Scientist: The target is a PepSY domain-containing protein from Pseudomonadota: MKKKLLSLDEMEPIAKEATRRALSEYPEPSKEDQANWTLGKFEAESEGLFEIYIPSEQPLDAKVISRARVDRRTGAVSVEVFLEK

The starting nanobody, numbered sequentially along its chain, is: DVQLVESGGGLVQPGGSLRLSCAASGFTFSTYAVGWFRQAPGKEREFIGAIHLSGKMEWYAYSEKGRFTISRDNSKNTLYLQMNSLRPEDTAVYYCAALRFPPGHGASALYWGQGTLVTVSS

Predicted starting complex, target first:
Amino acid sequence: MKKKLLSLDEMEPIAKEATRRALSEYPEPSKEDQANWTLGKFEAESEGLFEIYIPSEQPLDAKVISRARVDRRTGAVSVEVFLEK
Amino acid sequence: DVQLVESGGGLVQPGGSLRLSCAASGFTFSTYAVGWFRQAPGKEREFIGAIHLSGKMEWYAYSEKGRFTISRDNSKNTLYLQMNSLRPEDTAVYYCAALRFPPGHGASALYWGQGTLVTVSS
Repeated sequence: MKKKLLSLDEMEPIAKEATRRALSEYPEPSKEDQANWTLGKFEAESEGLFEIYIPSEQPLDAKVISRARVDRRTGAVSVEVFLEK
Repeated sequence: DVQLVESGGGLVQPGGSLRLSCAASGFTFSTYAVGWFRQAPGKEREFIGAIHLSGKMEWYAYSEKGRFTISRDNSKNTLYLQMNSLRPEDTAVYYCAALRFPPGHGASALYWGQGTLVTVSS
């Protein structure tokens, strides 16, 4: 019996709430800082990846703020935060 | 003869919704990331969101997350922008663009549309 994999639309609320909780442990960034933030959503074979980052002309220079990974089978989520406390 | 033609702009009341389309021709649409930008009078053009050629990666300006949804249909060479909960500050000319690589604000576009005006006013 095959289990259906979660879509980006289904994973996004999970990632959004987990990211909100993880970021709440850090100082609130200013509106000016957040104006440069971009949300990237990526659907891989077994997981969804949801990153907040500051883009750059050179893609390797992009600065990741946070990265949420959602398991497409179970909805289990983990979040890495790259801000200083 | 590369063309990107936006449509669906118009006058809408605050709180309303609008769906923009961008029809592409003259290039291989399915091999480009594509995105939406807008420019309000007296302001710099700003990034709204983009979608990868695979459809499996999407990007949004953080400030617009949740109100706007980007999608594409490669069989119709068409890009879409669904805009909900519109506000007067969303009034702008909306442009579609074909992009070189993951979007940054303004710098990655290869081809631009002519724009469609969206006015949000009571």

Colleague: Every structure and binding outcome here is a prediction drawn from a modelled interface, not a measurement.

Scientist: What does A107S, in the binder's CDR3 loop, do?

Colleague: It comes out behind the starting design in the prediction. A107 rests against the target's E57, and with serine the binder cannot be placed with confidence. The added hydroxyl may be a poor fit where a plain methyl group sat.

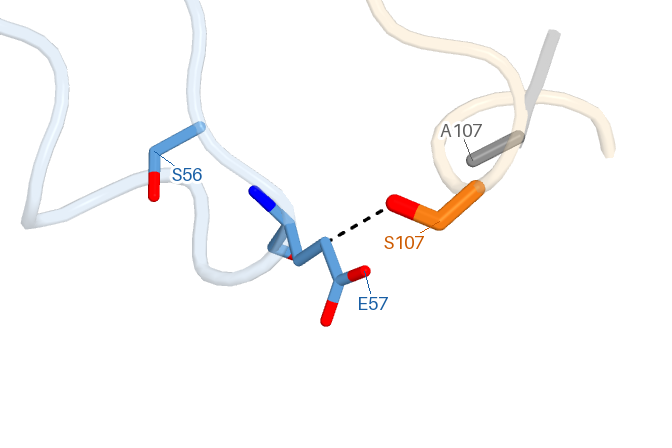
A107S is shown near target S56 and E57, with the old side chain in gray, the new one in orange and target residues in blue. Throughout, dashed lines are the polar contacts of just the one model drawn; the description keeps to bonds found in a majority of the models.

Scientist: And W59V, in CDR2?

Colleague: The calculation disfavors it. The binder's W59 lies across target T38, G40 and Y53 and hydrogen bonds to that tyrosine, while the valine design has no reliable pose. A target glycine leaves room for a broad, flat ring, and valine is probably too small to cover that surface.

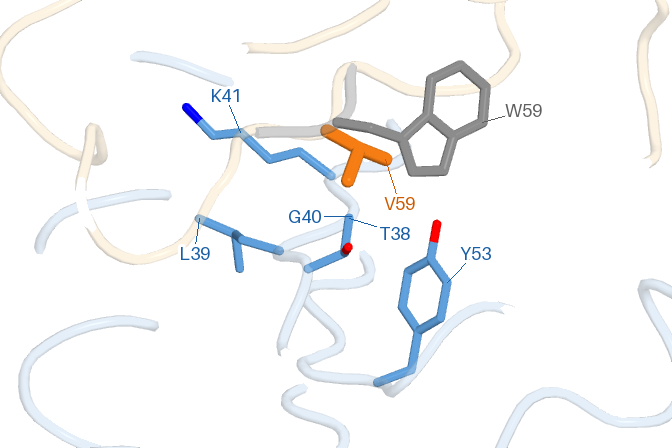
W59V is laid onto the earlier design's pose, beside target T38, G40 and Y53.

Scientist: How does F101V in CDR3 fare?

Colleague: It is predicted to be harmless, but brings no gain, so the start remains the running best. The binder's F101 only grazes target P59, and valine makes no lasting contact. The ring seems to contribute little.

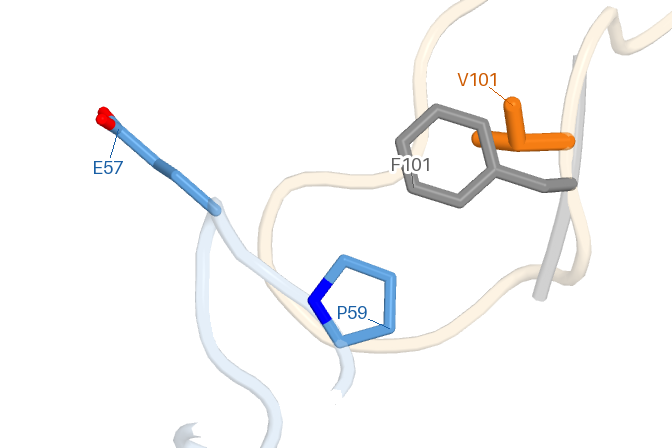
F101V is shown with target E57 and P59.

Scientist: What about S54K in CDR2?

Colleague: The modelled interface deteriorates relative to the start. The binder's S54 has no stable contact with the target, yet a long, positively charged lysine there leaves the pose uncertain. The contacts don't explain why.

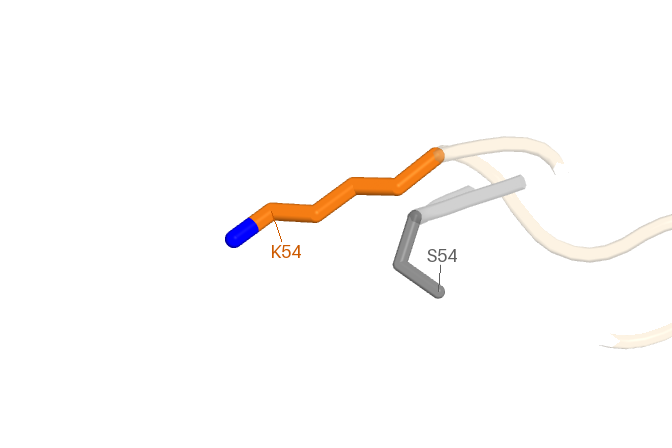
S54K is shown with no target residue close enough to draw.

Scientist: Back in CDR3, what happens with F101G?

Colleague: The prediction is about level with the start, and the substitution is not kept. Removing the side chain gives up the faint touch on target P59 at no evident cost, which agrees with the valine result.

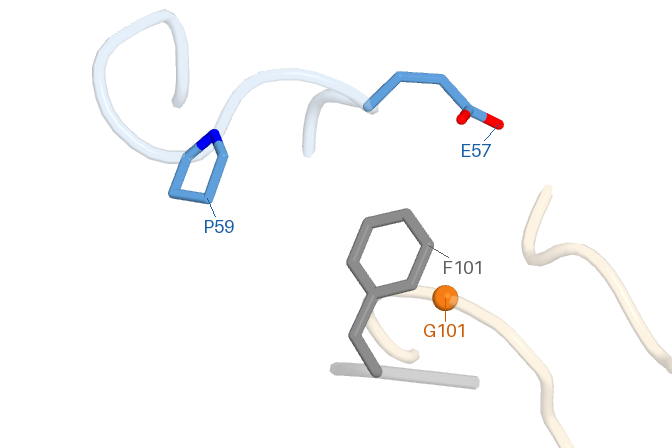
F101G is shown with target E57 and P59.

Scientist: And F101H at the same position?

Colleague: That is predicted to be harmful, and the complex has no dependable pose. Since valine and glycine are tolerated, losing phenylalanine's brush with target P59 is unlikely to be the cause. Something about histidine itself, perhaps its polar ring, seems unwelcome.

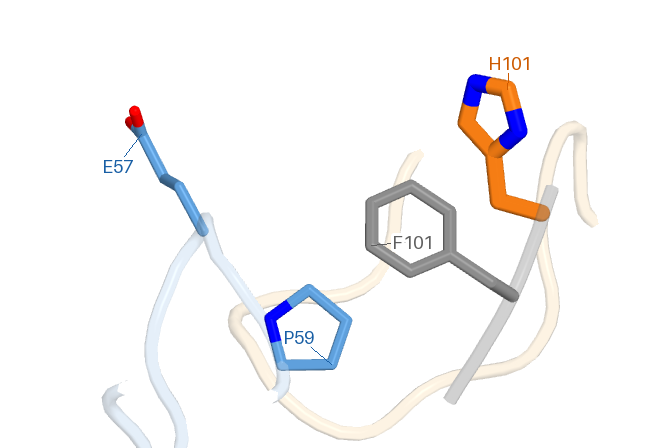
F101H is shown with target E57 and P59.

Scientist: What does K56Y do in CDR2?

Colleague: It is predicted to diminish binding. The binder's K56 shares a backbone hydrogen bond with target E43, which lies in a strand, and with tyrosine the docking becomes uncertain. Tyrosine has the same backbone groups, so I infer that the side chain matters: a flexible, positive lysine should suit the nearby glutamate better than a bulky ring.

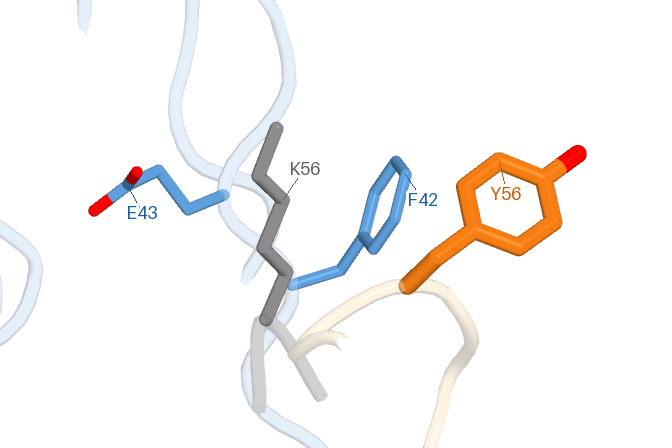
K56Y is laid onto the earlier design's pose, beside target F42 and E43.

Scientist: How about H105G in CDR3?

Colleague: This design falls behind the start in the prediction. The binder's H105 leans on target P55, whereas the glycine design has no trustworthy placement. Glycine removes the ring that meets the proline and may also loosen the loop.

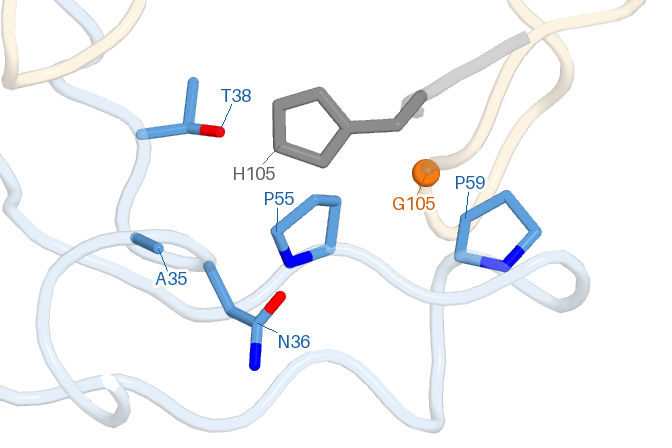
H105G is laid onto the earlier design's pose, with target residues including T38, P55 and P59.

Scientist: What comes of W59R in CDR2?

Colleague: It is disfavored by the calculation, and no clear pose emerges. Arginine is large and can donate hydrogen bonds, but it apparently cannot replace tryptophan over target T38, G40 and Y53. Taken with valine, this suggests that the patch prefers a wide aromatic face.

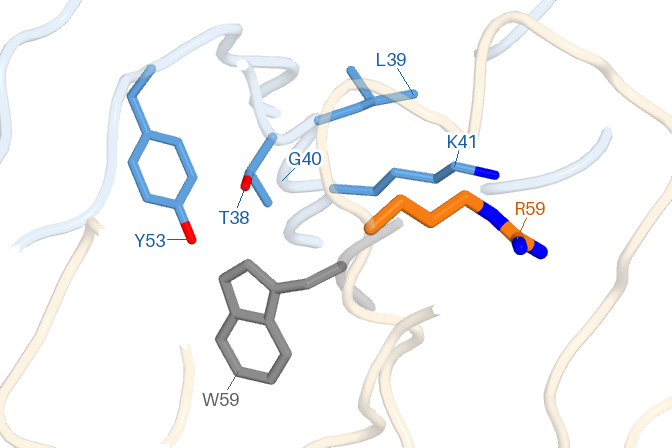
W59R is laid onto the earlier design's pose, beside target T38, G40 and Y53.

Scientist: And G106T in CDR3?

Colleague: The modelled interface improves, and this becomes the running best. Neither glycine nor threonine holds a steady contact with the target, but the binder's framework residue F47 now settles against target T38. Threonine restricts the backbone much more than glycine, so it may steady CDR3 and indirectly adjust how the binder sits.

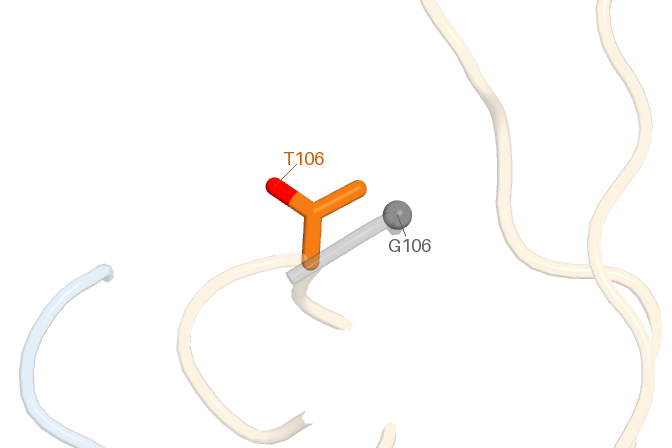
G106T is shown with no target residue close enough to draw.

Scientist: With T106 in place, what does K56V in CDR2 do?

Colleague: It comes out far behind in the prediction. Lysine's backbone bonds to target E43, but the valine design cannot be positioned reliably. Valine and tyrosine differ greatly in shape and both lose, so the missing charge or flexibility is a plausible common cause.

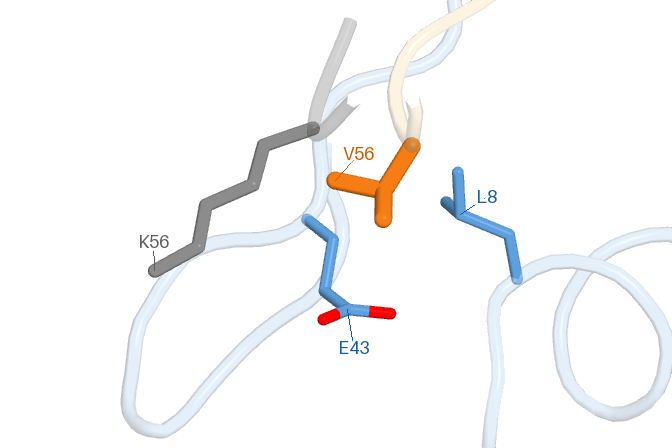
K56V is laid onto the earlier design's pose, beside target L8 and E43.

Scientist: What about P103H in CDR3?

Colleague: The calculation strongly disfavors it. The binder's P103 hydrogen bonds through its backbone to target Y53, and histidine leaves the binding arrangement in doubt. Proline's ring limits backbone rotation, which probably holds the loop in the shape that this bond needs.

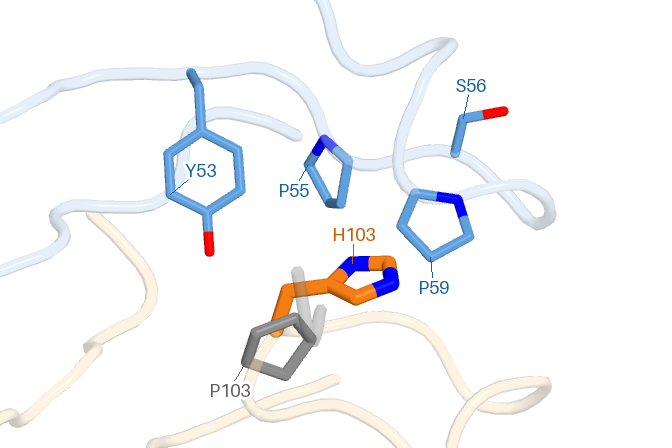
P103H is shown with target Y53, P55, S56 and P59.

Scientist: How does A107R, in the same loop, turn out?

Colleague: It is predicted to diminish binding compared with the running best. Arginine keeps alanine's contact with target E57 and even adds a salt bridge, so the contacts alone don't account for the loss. Immobilizing a long side chain and stripping water from its charge may cost more than the bridge returns. With serine also behind, a small nonpolar residue seems preferred.

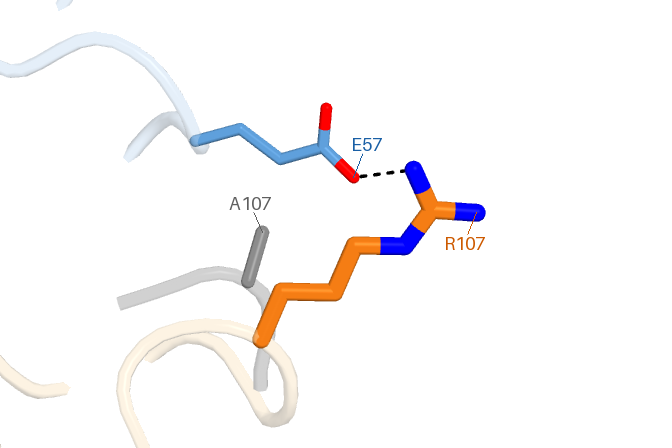
A107R is shown with target E57.

Scientist: What does S54K in CDR2 do on the design carrying T106?

Colleague: It comes out far ahead in the prediction and becomes the running best. Neither serine nor lysine has a persistent target contact, so no direct interaction explains the gain. Longer-range attraction to the target's acidic residues is possible, but would have to depend on the rest of the binder. The same substitution is disfavored on the starting design, and G106T is the only difference between those backgrounds.

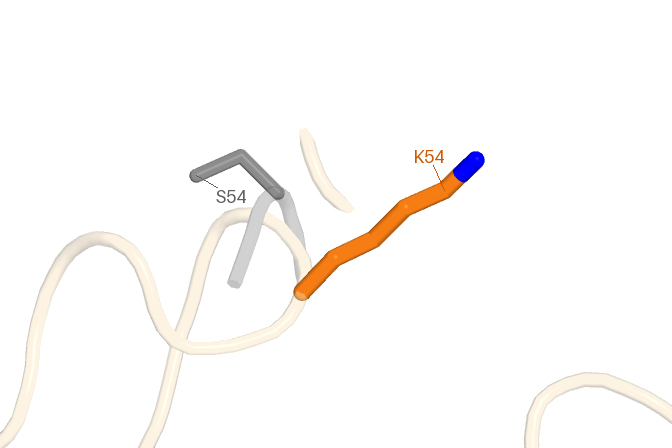
S54K is shown with no target residue within drawing range.

Scientist: Carrying K54 and T106, how does M57Y in CDR2 fare?

Colleague: The modelled interface deteriorates sharply. The binder's M57 nestles against target F42, and the tyrosine design has no convincing pose. Methionine is nonpolar and can bend to fit an aromatic ring, whereas tyrosine may be too wide and stiff for the space.

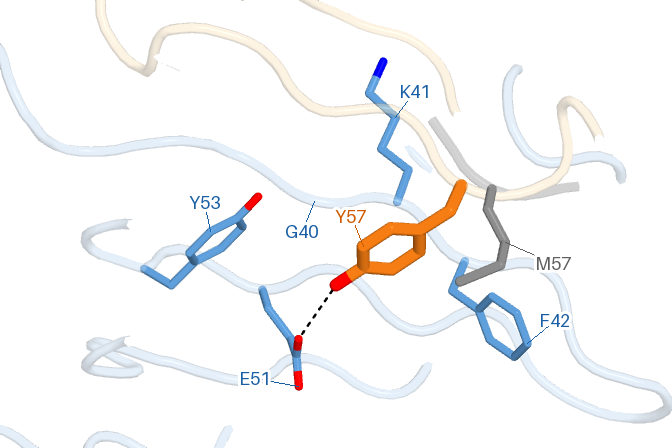
M57Y is shown with target residues including F42, E51 and Y53.

Scientist: And G55K, also in CDR2?

Colleague: It is predicted to boost binding, and joins K54 and T106 in the running best. Glycine only just reaches target L8, and lysine has no steady partner, so the contacts offer no explanation. Extra positive charge in a loop near target E43 might help, though that is an inference.

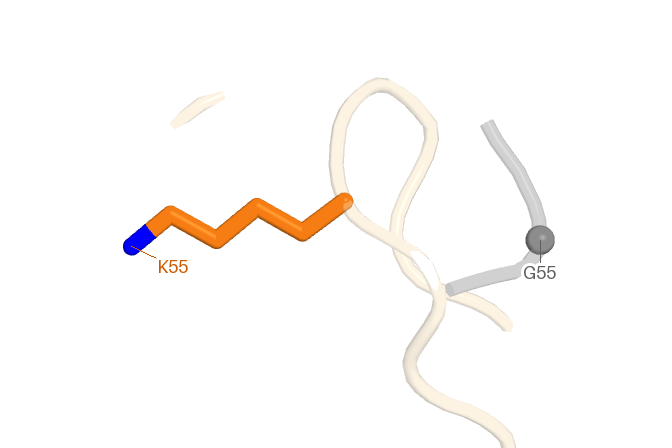
G55K is shown with the old binder laid onto the new pose and no target residue close enough to draw.

Scientist: What happens with P103S in CDR3?

Colleague: It is predicted to be very harmful. The backbone hydrogen bond to target Y53 gives way to glancing contacts with target P55 and S56. Elsewhere, binder W59 loses target G40, binder R100 loses target P59, and binder P102 loses target Y53. The binder's F101 now presses on target P59, but that does not compensate. As with histidine, the likely reason is that proline organizes the loop, and its neighbors shift without it.

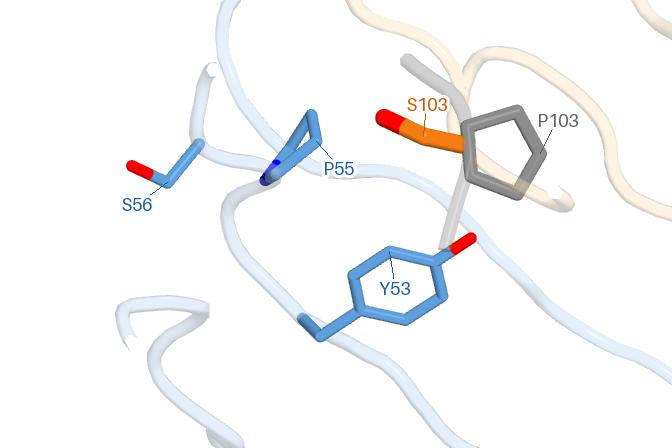
P103S is shown with target Y53, P55 and S56.

Scientist: What does W59V in CDR2 do on the current running best?

Colleague: It lands far behind in the prediction, again without a reliable pose. Here the binder's W59 covers target T38, G40 and Y53 but has no hydrogen bond to the tyrosine. That suggests the ring's broad packing surface is what valine fails to supply.

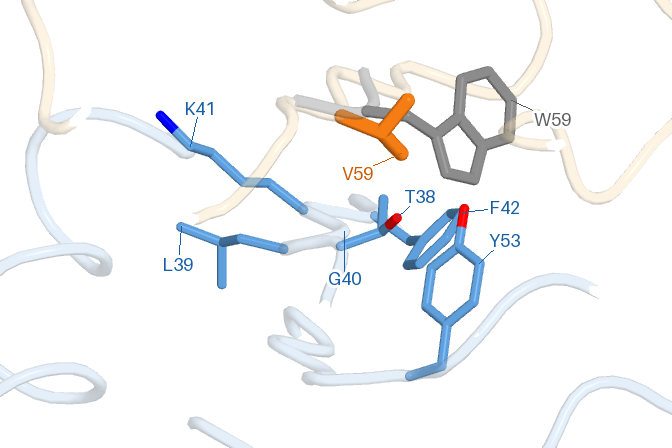
W59V is shown with target residues including T38, G40 and Y53.

Scientist: Which design is best overall?

Colleague: The one carrying S54K, G55K and G106T, which comes out far ahead of the start in the prediction and has a confidently modelled interface. Its sequence is: DVQLVESGGGLVQPGGSLRLSCAASGFTFSTYAVGWFRQAPGKEREFIGAIHLKKKMEWYAYSEKGRFTISRDNSKNTLYLQMNSLRPEDTAVYYCAALRFPPGHTASALYWGQGTLVTVSS

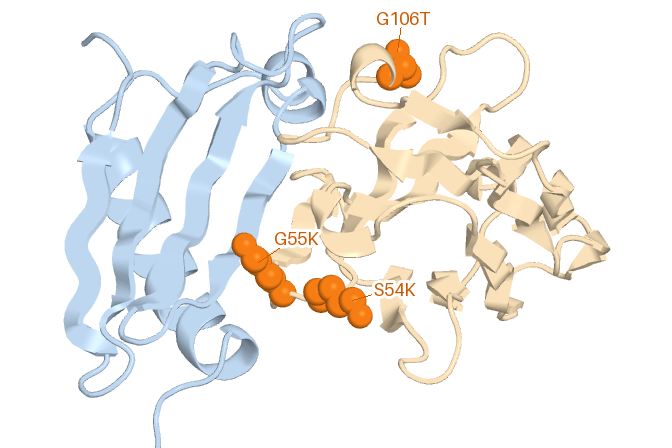
The whole final complex is shown with the target in pale blue, the binder in pale orange and the side chains that differ from the start as orange spheres.

Scientist: So what does this target want from a binder?

Colleague: The predictions favor a binder that runs along the target's strand, backbone to backbone. Binder K56, E58, Y60 and Y62 hydrogen bond to target E43, K41, L39 and W37, respectively. Along that stretch, the favored binder side chains are a broad aromatic W59 over target T38, G40 and Y53, a flexible nonpolar M57 against target F42, and a positive K56, which forms a salt bridge with target E43 in the final design. Framework aromatics add packing, though no substitution tests them: F47 on target T38, Y60 on target K41, and Y62 on target Q34, W37 and I52.

CDR3 meets target Y53 and the loop from P55 to P59. There the calculation favors a binder with a rigid P103, histidine over glycine at 105, and a small A107 against target E57. Binder position 101 tolerates valine or glycine, but not histidine.

The predicted gains come from binder positions with no steady target contact: threonine at 106, then lysines at 54 and 55, with K54 favored only once T106 is present. The predictions argue against shrinking or charging W59, replacing P103, exchanging K56 for valine or tyrosine, putting tyrosine at 57, or enlarging A107 for the sake of a salt bridge.